Designing an antibody against a DUF2185 protein

Our target is a DUF2185 domain-containing protein from Bacillota: MFGKKKVFEDLPNTMVLTTKEVIANKRGILFVSHDADDGMWQFHCGTDVDMEDAMMVALEEIIDFDPAITAIADLPLGWVAWREDITSPWKREEAN

We start from this antibody Fv: VH: EVQLVQSGGGLVKPGGSLRLSCAASGIEIELNLMSWVRQAPGKGLEWVSVIFLLGSTYYADSVKGRFTISRDNSKNTLYLQMNSLRAEDTAVYYCARYGYRSPNRKNLNYWGQGTLVTVSS VL: DIQMTQSPSSLSASVGDRVTITCRASQSIRYYLNWYQQKPGKAPKLLIYAASNLESGVPSRFSGSGSETEFTLTISSLHPDDFATYYCQQYNFGHPFTFGQGTKVEIK

Modelled complex:
């Protein structure tokens, strides 16, 4: 990626959502949403997410887990970002 | 059904220490965002501390360096270790759990019954 | 940090009255605001989340409104059970969680 490194405007202790599959199974983050309804950041390894697998973590914890998400730190409210694998560039779109 | 049952607390002299406990049932503490909130007699609520799933902890400035939040996942129990206690730490201490399902996220939707800590000479 | 100011600090009202409590934020928190009820000797109970949504099991006489910096909790017809202290709480992302100082509702 070109340009200067991005940082999240959110504080490091901001509550964000991930899944057991990301944390416990050490799978890569492939899908990110910045939810318009409550401003939540979500970090997933796929599209099939069971909310029973949801885990609340600190923003700095998930950044430490996968620093590549800093490339989309400027993702606007109501947008999603995804990539095909951990070596692919992020793609962005407005959520429906 | 979610229940948070608190124990510990009591009377302690300034400079002393106490450990508060919060035993959970109906949820796994290791999968939930947990916090401590306190209320001085006749005063409002004050957030104290939070522990995130991956172990990061955060504190209100008024307790930073003196209090430690922790958990024992095998006992499904949250703790608050309070050191170097001061008269202004006198309060009822609550443990609480944050919601995690949209749209009811980031709110304290389950509370323990409260534990009184009195710091007095 | 975001300061939350409630008004009034206390009020007296009769059963059946309409009661309105206001919460003002020191900067915009959009709609990231909760309301809690606390009765003497009890833990706080969540009433309203995201400014206007009733928590499960909360009577419909409670309602919340507002956004940005000004928020209102309304009890349309006060019941004896509603004698309590009410707190607003902001959870705007990236800021410490803060509570208003509380509003005590006393029944005449």
């Amino acid at each position: 990626m070109f340009g200067k490194k991005k940082v999240f405007e959110d504080l490091p202790n901001t509550m964000v959502l991930t899944t057991k599959e990301v944390i416990a199974n050490k799978r890569g983050i492939l899908f990110v949403s910045h939810d318009a309804d409550d401003g939540m950041w979500q970090f997933h390894c796929g599209t099939d997410v069971d909310m029973e697998d949801a885990m609340m973590v600190a923003l700095e914890e998930i950044i430490d887990f996968d620093p590549a998400i800093t490339a989309i730190a400027d993702l606007p409210l109501g947008w999603v970002a995804w990539r095909e694998d951990i070596t692919s560039p992020w793609k962005r779109e407005e959520a429906n | 059904e979610v229940q948070l049952v608190q124990s510990g607390g009591g009377l302690v002299k300034p400079g002393g220490s106490l450990r508060l406990s919060c035993a959970a049932s109906g949820i796994e503490i290791e999968l939930n965002l947990m916090s401590w909130v306190r209320q001085a007699p006749g005063k409002g609520l004050e957030w104290v501390s939070v522990i995130f799933l991956l172990g990061s902890t955060y504190y209100a400035d008024s307790v930073k360096g003196r209090f430690t939040i922790s958990r024992d996942n095998s006992k499904n129990t949250l703790y608050l270790q309070m050191n170097s206690l001061r008269a202004e730490d006198t309060a009822v201490y609550y443990c609480a759990r944050y919601g995690y399902r949209s749209p009811n996220r980031k709110n304290l939707n389950y509370w323990g019954q409260g534990t009184l800590v009195t710091v007095s000479s | 940090d975001i300061q939350m100011t409630q008004s009034p600090s206390s009020l007296s009202a009769s059963v059946g009255d309409r009661v309105t409590i206001t919460c003002r934020a020191s900067q915009s928190i959009r709609y990231y605001l909760n309301w809690y009820q606390q009765k003497p000797g009890k833990a706080p109970k969540l009433l309203i989340y995201a400014a206007s949504n009733l928590e499960s099991g909360v009577p419909s006489r409670f309602s919340g409104s507002g956004s940005e910096t000004e928020f209102t909790l309304t009890i349309s017809s006060l019941h004896p059970d509603d004698f309590a202290t009410y707190y607003c709480q902001q959870y705007n992302f990236g800021h410490p969680f803060t509570f208003g100082q509380g509003t005590k509702v006393e029944i005449k």

The site centres on strands carrying M15, M40, M55, M56, V57 and A58. Acidic residues flank this largely nonpolar surface, with D37 and D38 in a loop and E60 and E61 in a helix. Target residues have no prefix, while H: and L: mark the antibody's heavy and light chains, each numbered sequentially. Each variant is built on the template, our best design so far. All the structures and binding effects are computed, not measured.

1. With H:S56->R/H:K106->E, predicted binding is essentially unchanged, and we keep the starting template. In CDR-H2, arginine trades serine's side-chain hydrogen bond to E61 for salt bridges to E60 and D64. In CDR-H3, glutamate gives up lysine's packing against M15 and M40, and neighbouring H:R105 loses its bridges to D35 and D37. Gains and losses may cancel.

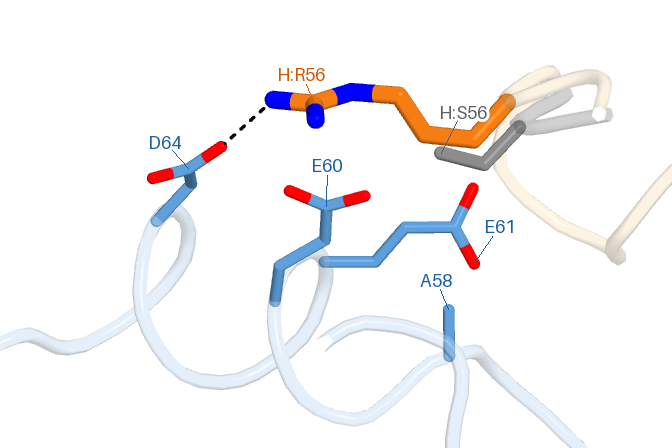
H:S56->R near E60, E61 and D64, with the old side chain gray, the new one orange and target residues blue. Dashes in these pictures mark polar contacts in a single prediction; the text follows the consensus of the predictions, so the two can differ.

2. H:R105->F/L:Y32->N improves predicted binding and becomes the template. Phenylalanine stays against M40 but gives up arginine's salt bridges to D35, D37 and D38, while H:K106 picks up D38. In CDR-L1, asparagine hydrogen-bonds to the backbone of D38, where tyrosine bonded to that of G39. Apparently this acidic patch can do without the arginine, though either mutation could supply the gain.

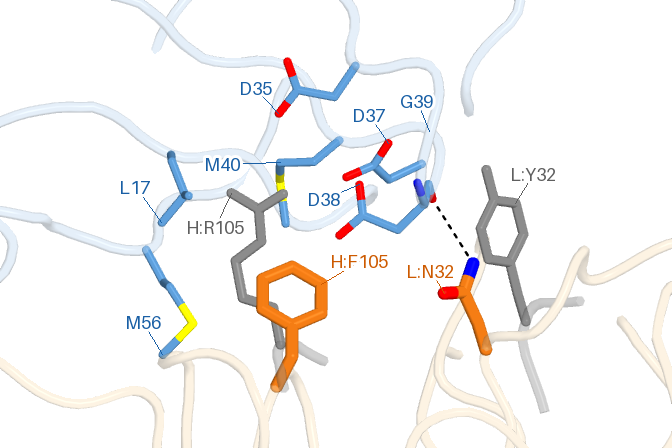
H:R105->F/L:Y32->N beside D35, D37, D38, G39 and M40.

3. H:Y100->F/H:R101->K is predicted to bind worse, so the template stands. Both CDR-H3 residues lie against M51 beforehand. Afterwards, phenylalanine sits on M56 and lysine has no lasting partner. Even conservative substitutions can rearrange a loop's contacts.

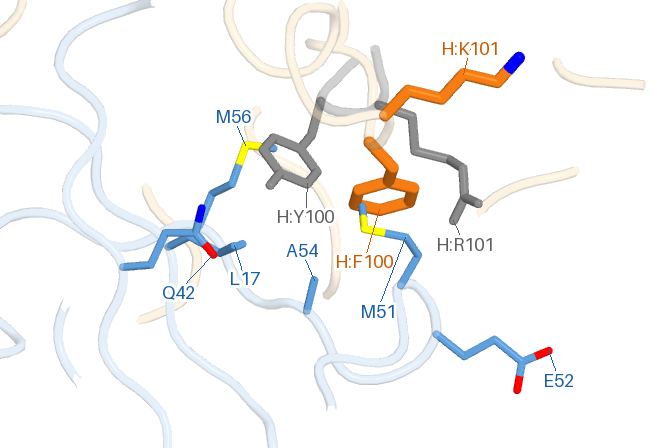
H:Y100->F/H:R101->K with M51, E52 and M56.

4. For H:F52->K/H:S56->Y/H:Y58->H/L:H95->W, the predicted effect is negative, and we keep none of it. Lysine finds E60 but abandons phenylalanine's nonpolar seat on M15, V57 and A58. Heavy positions 56 and 58 lose their hydrogen bonds to the helix. Although the CDR-L3 tryptophan reaches N13, A58 and E60, the antibody shifts and H:L54 loses its packing. The new contacts seem a poor exchange for CDR-H2's original fit.

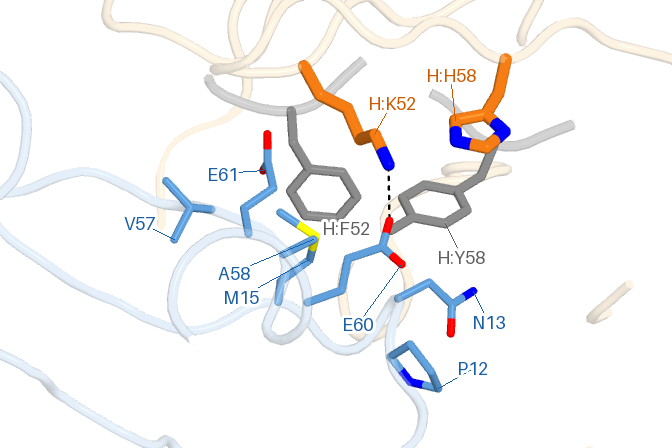
H:F52->K/H:Y58->H among N13, M15, V57, A58 and E60.

5. Computed binding goes down with H:Y58->H/L:Y91->F, leaving the template as it is. The light-chain phenylalanine gains contact with M15. Histidine hydrogen-bonds to N13 but lacks tyrosine's contact with A58 and bond to E60. Its shorter reach may be the cost, even though H:S56 now bonds to E60.

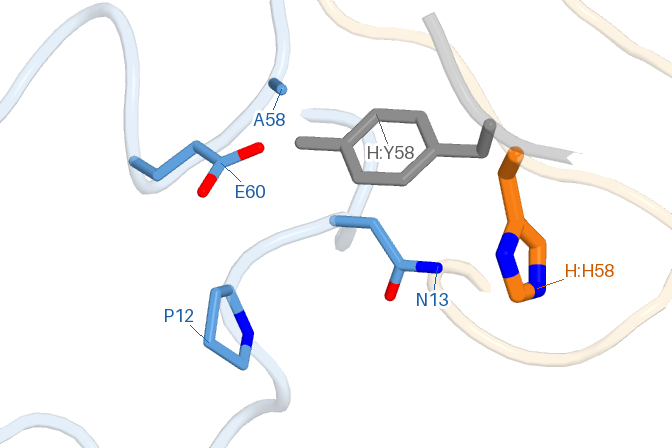
H:Y58->H beside N13, A58 and E60.

6. With H:L31->A/H:Y98->R, predicted binding is far weaker, and we discard the pair. The original residues, in CDR-H1 and CDR-H3, only graze K20 and M56, respectively. The variant cannot be placed reliably on the target, so contacts offer no explanation. One possibility is that a charge is poorly tolerated beside the methionines.

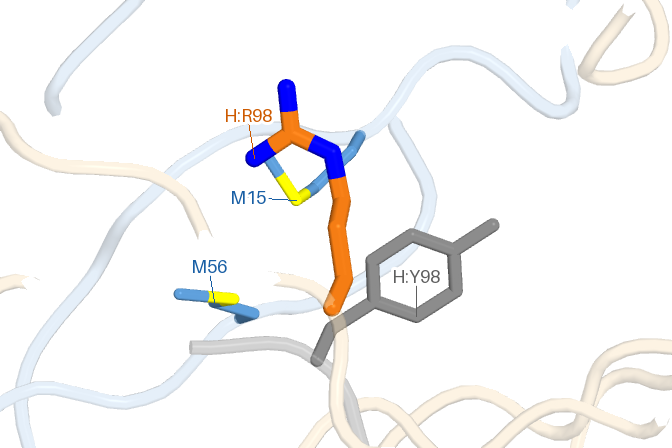
H:Y98->R with M15 and M56.

7. H:L53->V has a positive predicted effect, and we carry it forward. This CDR-H2 residue rests on M55 and M56 both before and after. Elsewhere, H:Y100 gains a hydrogen bond to D38 and packing against M40, while H:F105 leaves M40 and H:K106 loses its bridge to D38. The mutation stands alone, so it earns the credit. Perhaps the smaller, beta-branched side chain lets the loops settle better against the strands.

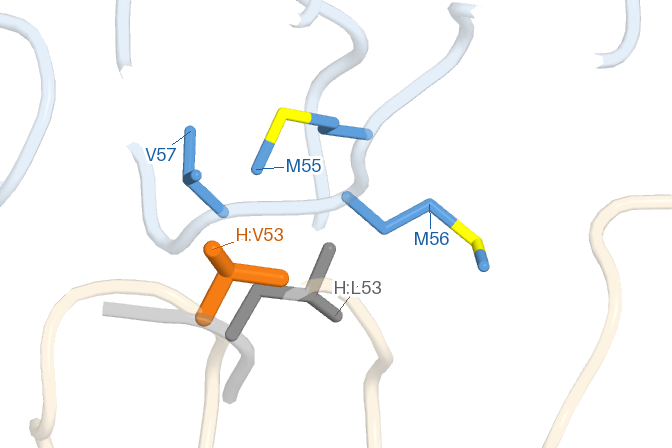
H:L53->V against M55, M56 and V57.

8. H:L54->R/H:Y100->F/H:S102->G/L:F97->I sharply reduces predicted binding, and the template stays. Arginine reaches F65 but loses leucine's contact with V57. Without its hydroxyl, heavy position 100 cannot hydrogen-bond to D38, and it also leaves L17 and M40, keeping M56. The other mutations affect only marginal contacts, which makes these first two the likelier causes.

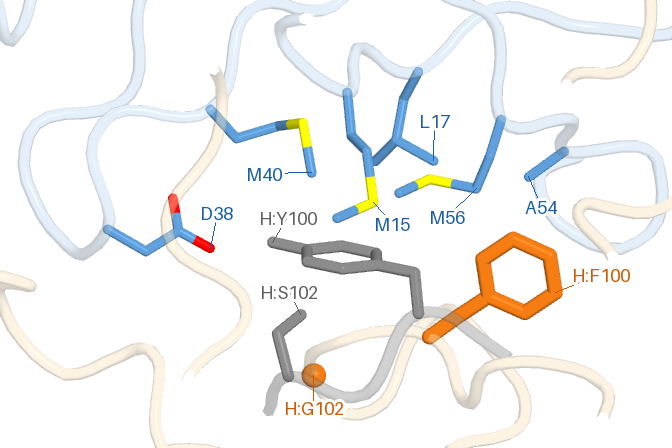
H:Y100->F/H:S102->G near L17, D38, M40 and M56.

9. L:R30->M/L:Y31->I is predicted to bind better and gives us a new template. In CDR-L1, methionine keeps arginine's contacts with D38 and G39 and adds L77. Isoleucine stays against D37 and D38 without tyrosine's hydrogen bond, and L:N32 now presses against D38 too. Shape may matter more than complementary charge along this loop.

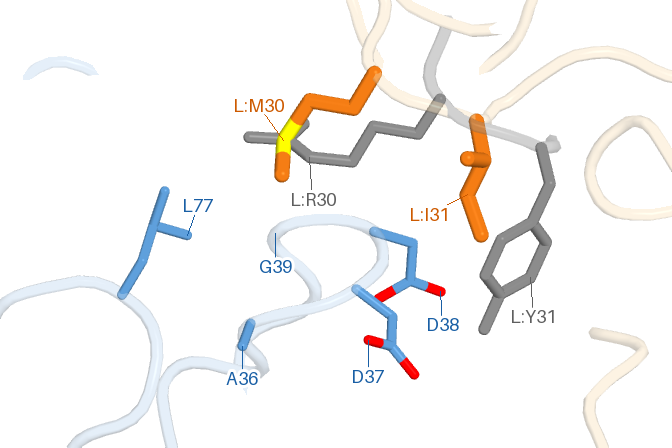
L:R30->M/L:Y31->I beside D37, D38, G39 and L77.

10. With H:K106->S/L:F93->G/L:H95->P/L:F97->W, computed binding goes up, and all four mutations join the template. In CDR-L3, glycine and proline replace residues that only brush the target. Glycine makes a backbone-to-backbone hydrogen bond with M15, and proline lies against N13, bonding to it through the backbone. Tryptophan preserves phenylalanine's contact with M15, while heavy position 106 has no stable partner either way. A closer backbone fit is a plausible reason, but we cannot single out one mutation.

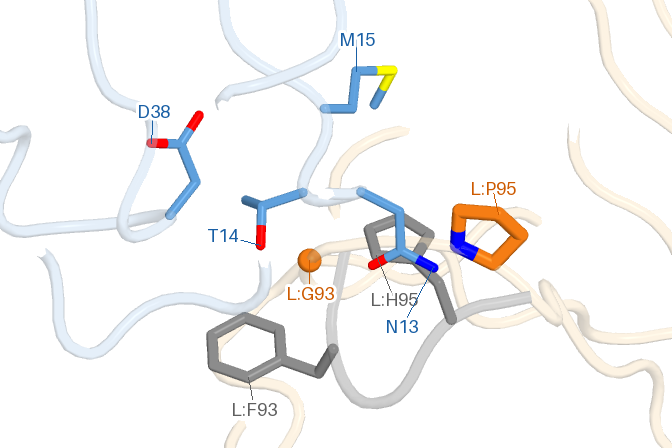
L:F93->G/L:H95->P with N13, T14, M15 and D38.

11. H:S102->Q/L:G94->A leaves predicted binding about level, so neither is adopted. Glutamine skims D35, Q42 and M51, where serine had no persistent contact. Alanine turns glycine's glancing approach into packing against L11 and N13, but L:P95 loses its bond to N13 and H:Y58 leaves A58, possibly offsetting the gain.

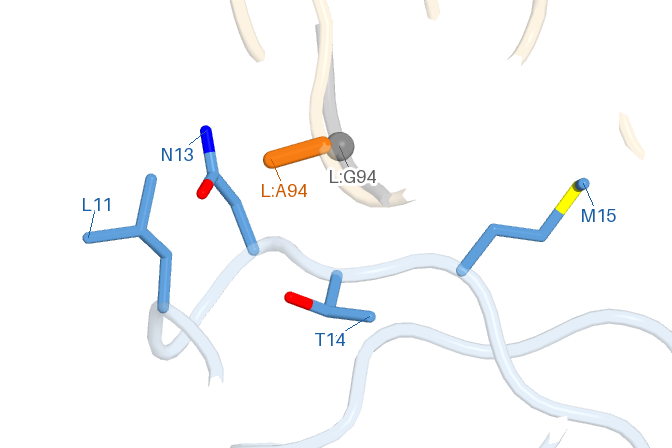
L:G94->A near L11, N13, T14 and M15.

12. For H:L31->S/H:F52->I/H:Y58->L/L:P95->S, the predicted effect is strongly negative, and we stay with the template. Isoleucine keeps phenylalanine's partners, but leucine loses tyrosine's hold on A58 and E60. Nearby, the backbone bonds from H:V53 to M56 and H:G55 to E61 disappear. The heavy-chain serine loses only a faint contact, and the light-chain serine still bonds to N13. The aromatic rings may therefore help position CDR-H2 as a whole.

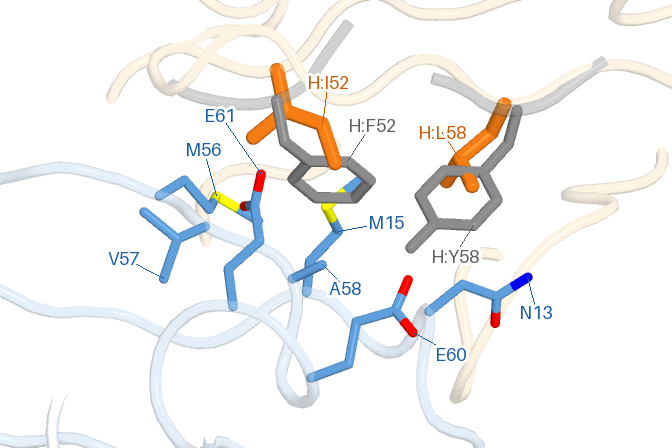
H:F52->I/H:Y58->L among N13, M15, V57, A58 and E60.

13. Predicted binding is weaker with H:V53->M/H:S56->H/L:I31->H/L:G93->N, which we set aside. The hydrogen bonds to M56, E61 and M15 survive. The light-chain histidine exchanges isoleucine's packing against D37 and D38 for a bond to the D37 backbone. That exchange, or extra bulk at heavy position 53, could matter, but the contacts do not settle it.

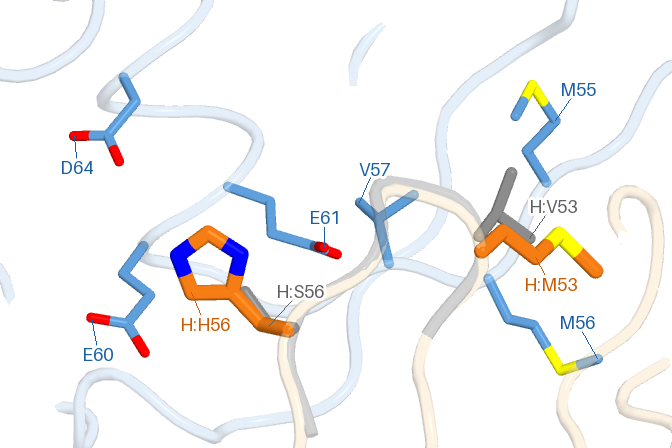
H:V53->M/H:S56->H beside M55, M56, E60 and E61.

14. H:L31->G makes little difference to predicted binding, and the template keeps leucine. Either residue only grazes M55, and a new contact between H:Y98 and M56 brings no evident benefit. This suggests that the large losses in variants 6 and 12 come from mutations other than those shortening H:L31.

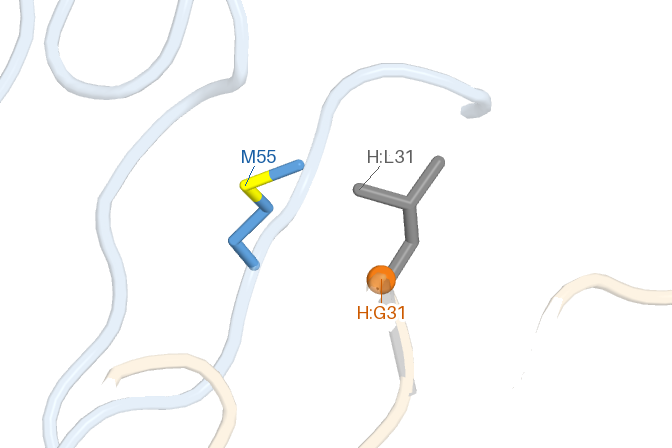
H:L31->G next to M55.

15. With L:G93->H, computed binding holds roughly steady, and glycine stays. Histidine preserves the backbone pairing with M15 and adds a hydrogen bond to the D38 backbone. So the pairing does not require glycine, and an extra bond need not improve the prediction.

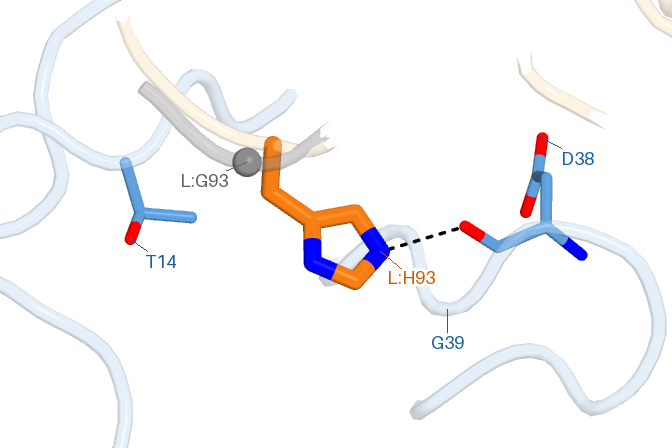
L:G93->H near T14, D38 and G39.

Our best design overall is variant 10, which is predicted to bind far better than the start, with a confidently modelled interface. It carries H:L53->V/H:R105->F/H:K106->S and L:R30->M/L:Y31->I/L:Y32->N/L:F93->G/L:H95->P/L:F97->W.

Here is its sequence: VH: EVQLVQSGGGLVKPGGSLRLSCAASGIEIELNLMSWVRQAPGKGLEWVSVIFVLGSTYYADSVKGRFTISRDNSKNTLYLQMNSLRAEDTAVYYCARYGYRSPNFSNLNYWGQGTLVTVSS VL: DIQMTQSPSSLSASVGDRVTITCRASQSIMINLNWYQQKPGKAPKLLIYAASNLESGVPSRFSGSGSETEFTLTISSLHPDDFATYYCQQYNGGPPWTFGQGTKVEIK

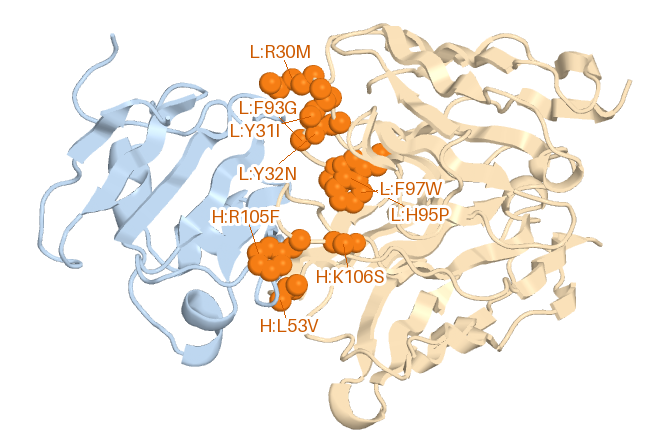
The whole final complex, with the target pale blue, the binder pale orange and side chains that differ from the start as orange spheres.

So what does this target want? The predictions favor a CDR-H2 fitted closely to the strands and helix. That means aromatic H:F52 over M15, V57 and A58, compact H:V53 along M55 and M56, and nonpolar H:L54 against I23 and V57. Hydroxyl groups serve the acidic edges, with H:S56 bonding to E61, H:Y58 to E60 and, from CDR-H3, H:Y100 to D38 while its ring covers L17, M40 and M56.

In the light chain, they favor uncharged residues along the acidic loop, namely nonpolar L:M30 and L:I31 and polar L:N32. They also favor a CDR-L3 whose backbone meets M15 and N13 at positions 93 and 95, with aromatic L:W97 against M15. Heavy position 31 and light position 93 show some freedom in their side chains.

The predictions argue against replacing H:F52 or H:Y58, removing the hydroxyl of H:Y100, or putting arginine at heavy position 54 or 98, although each warning comes from combined mutations. Across this acidic-rimmed site, they favor close packing and well-placed hydrogen bonds over added positive charge.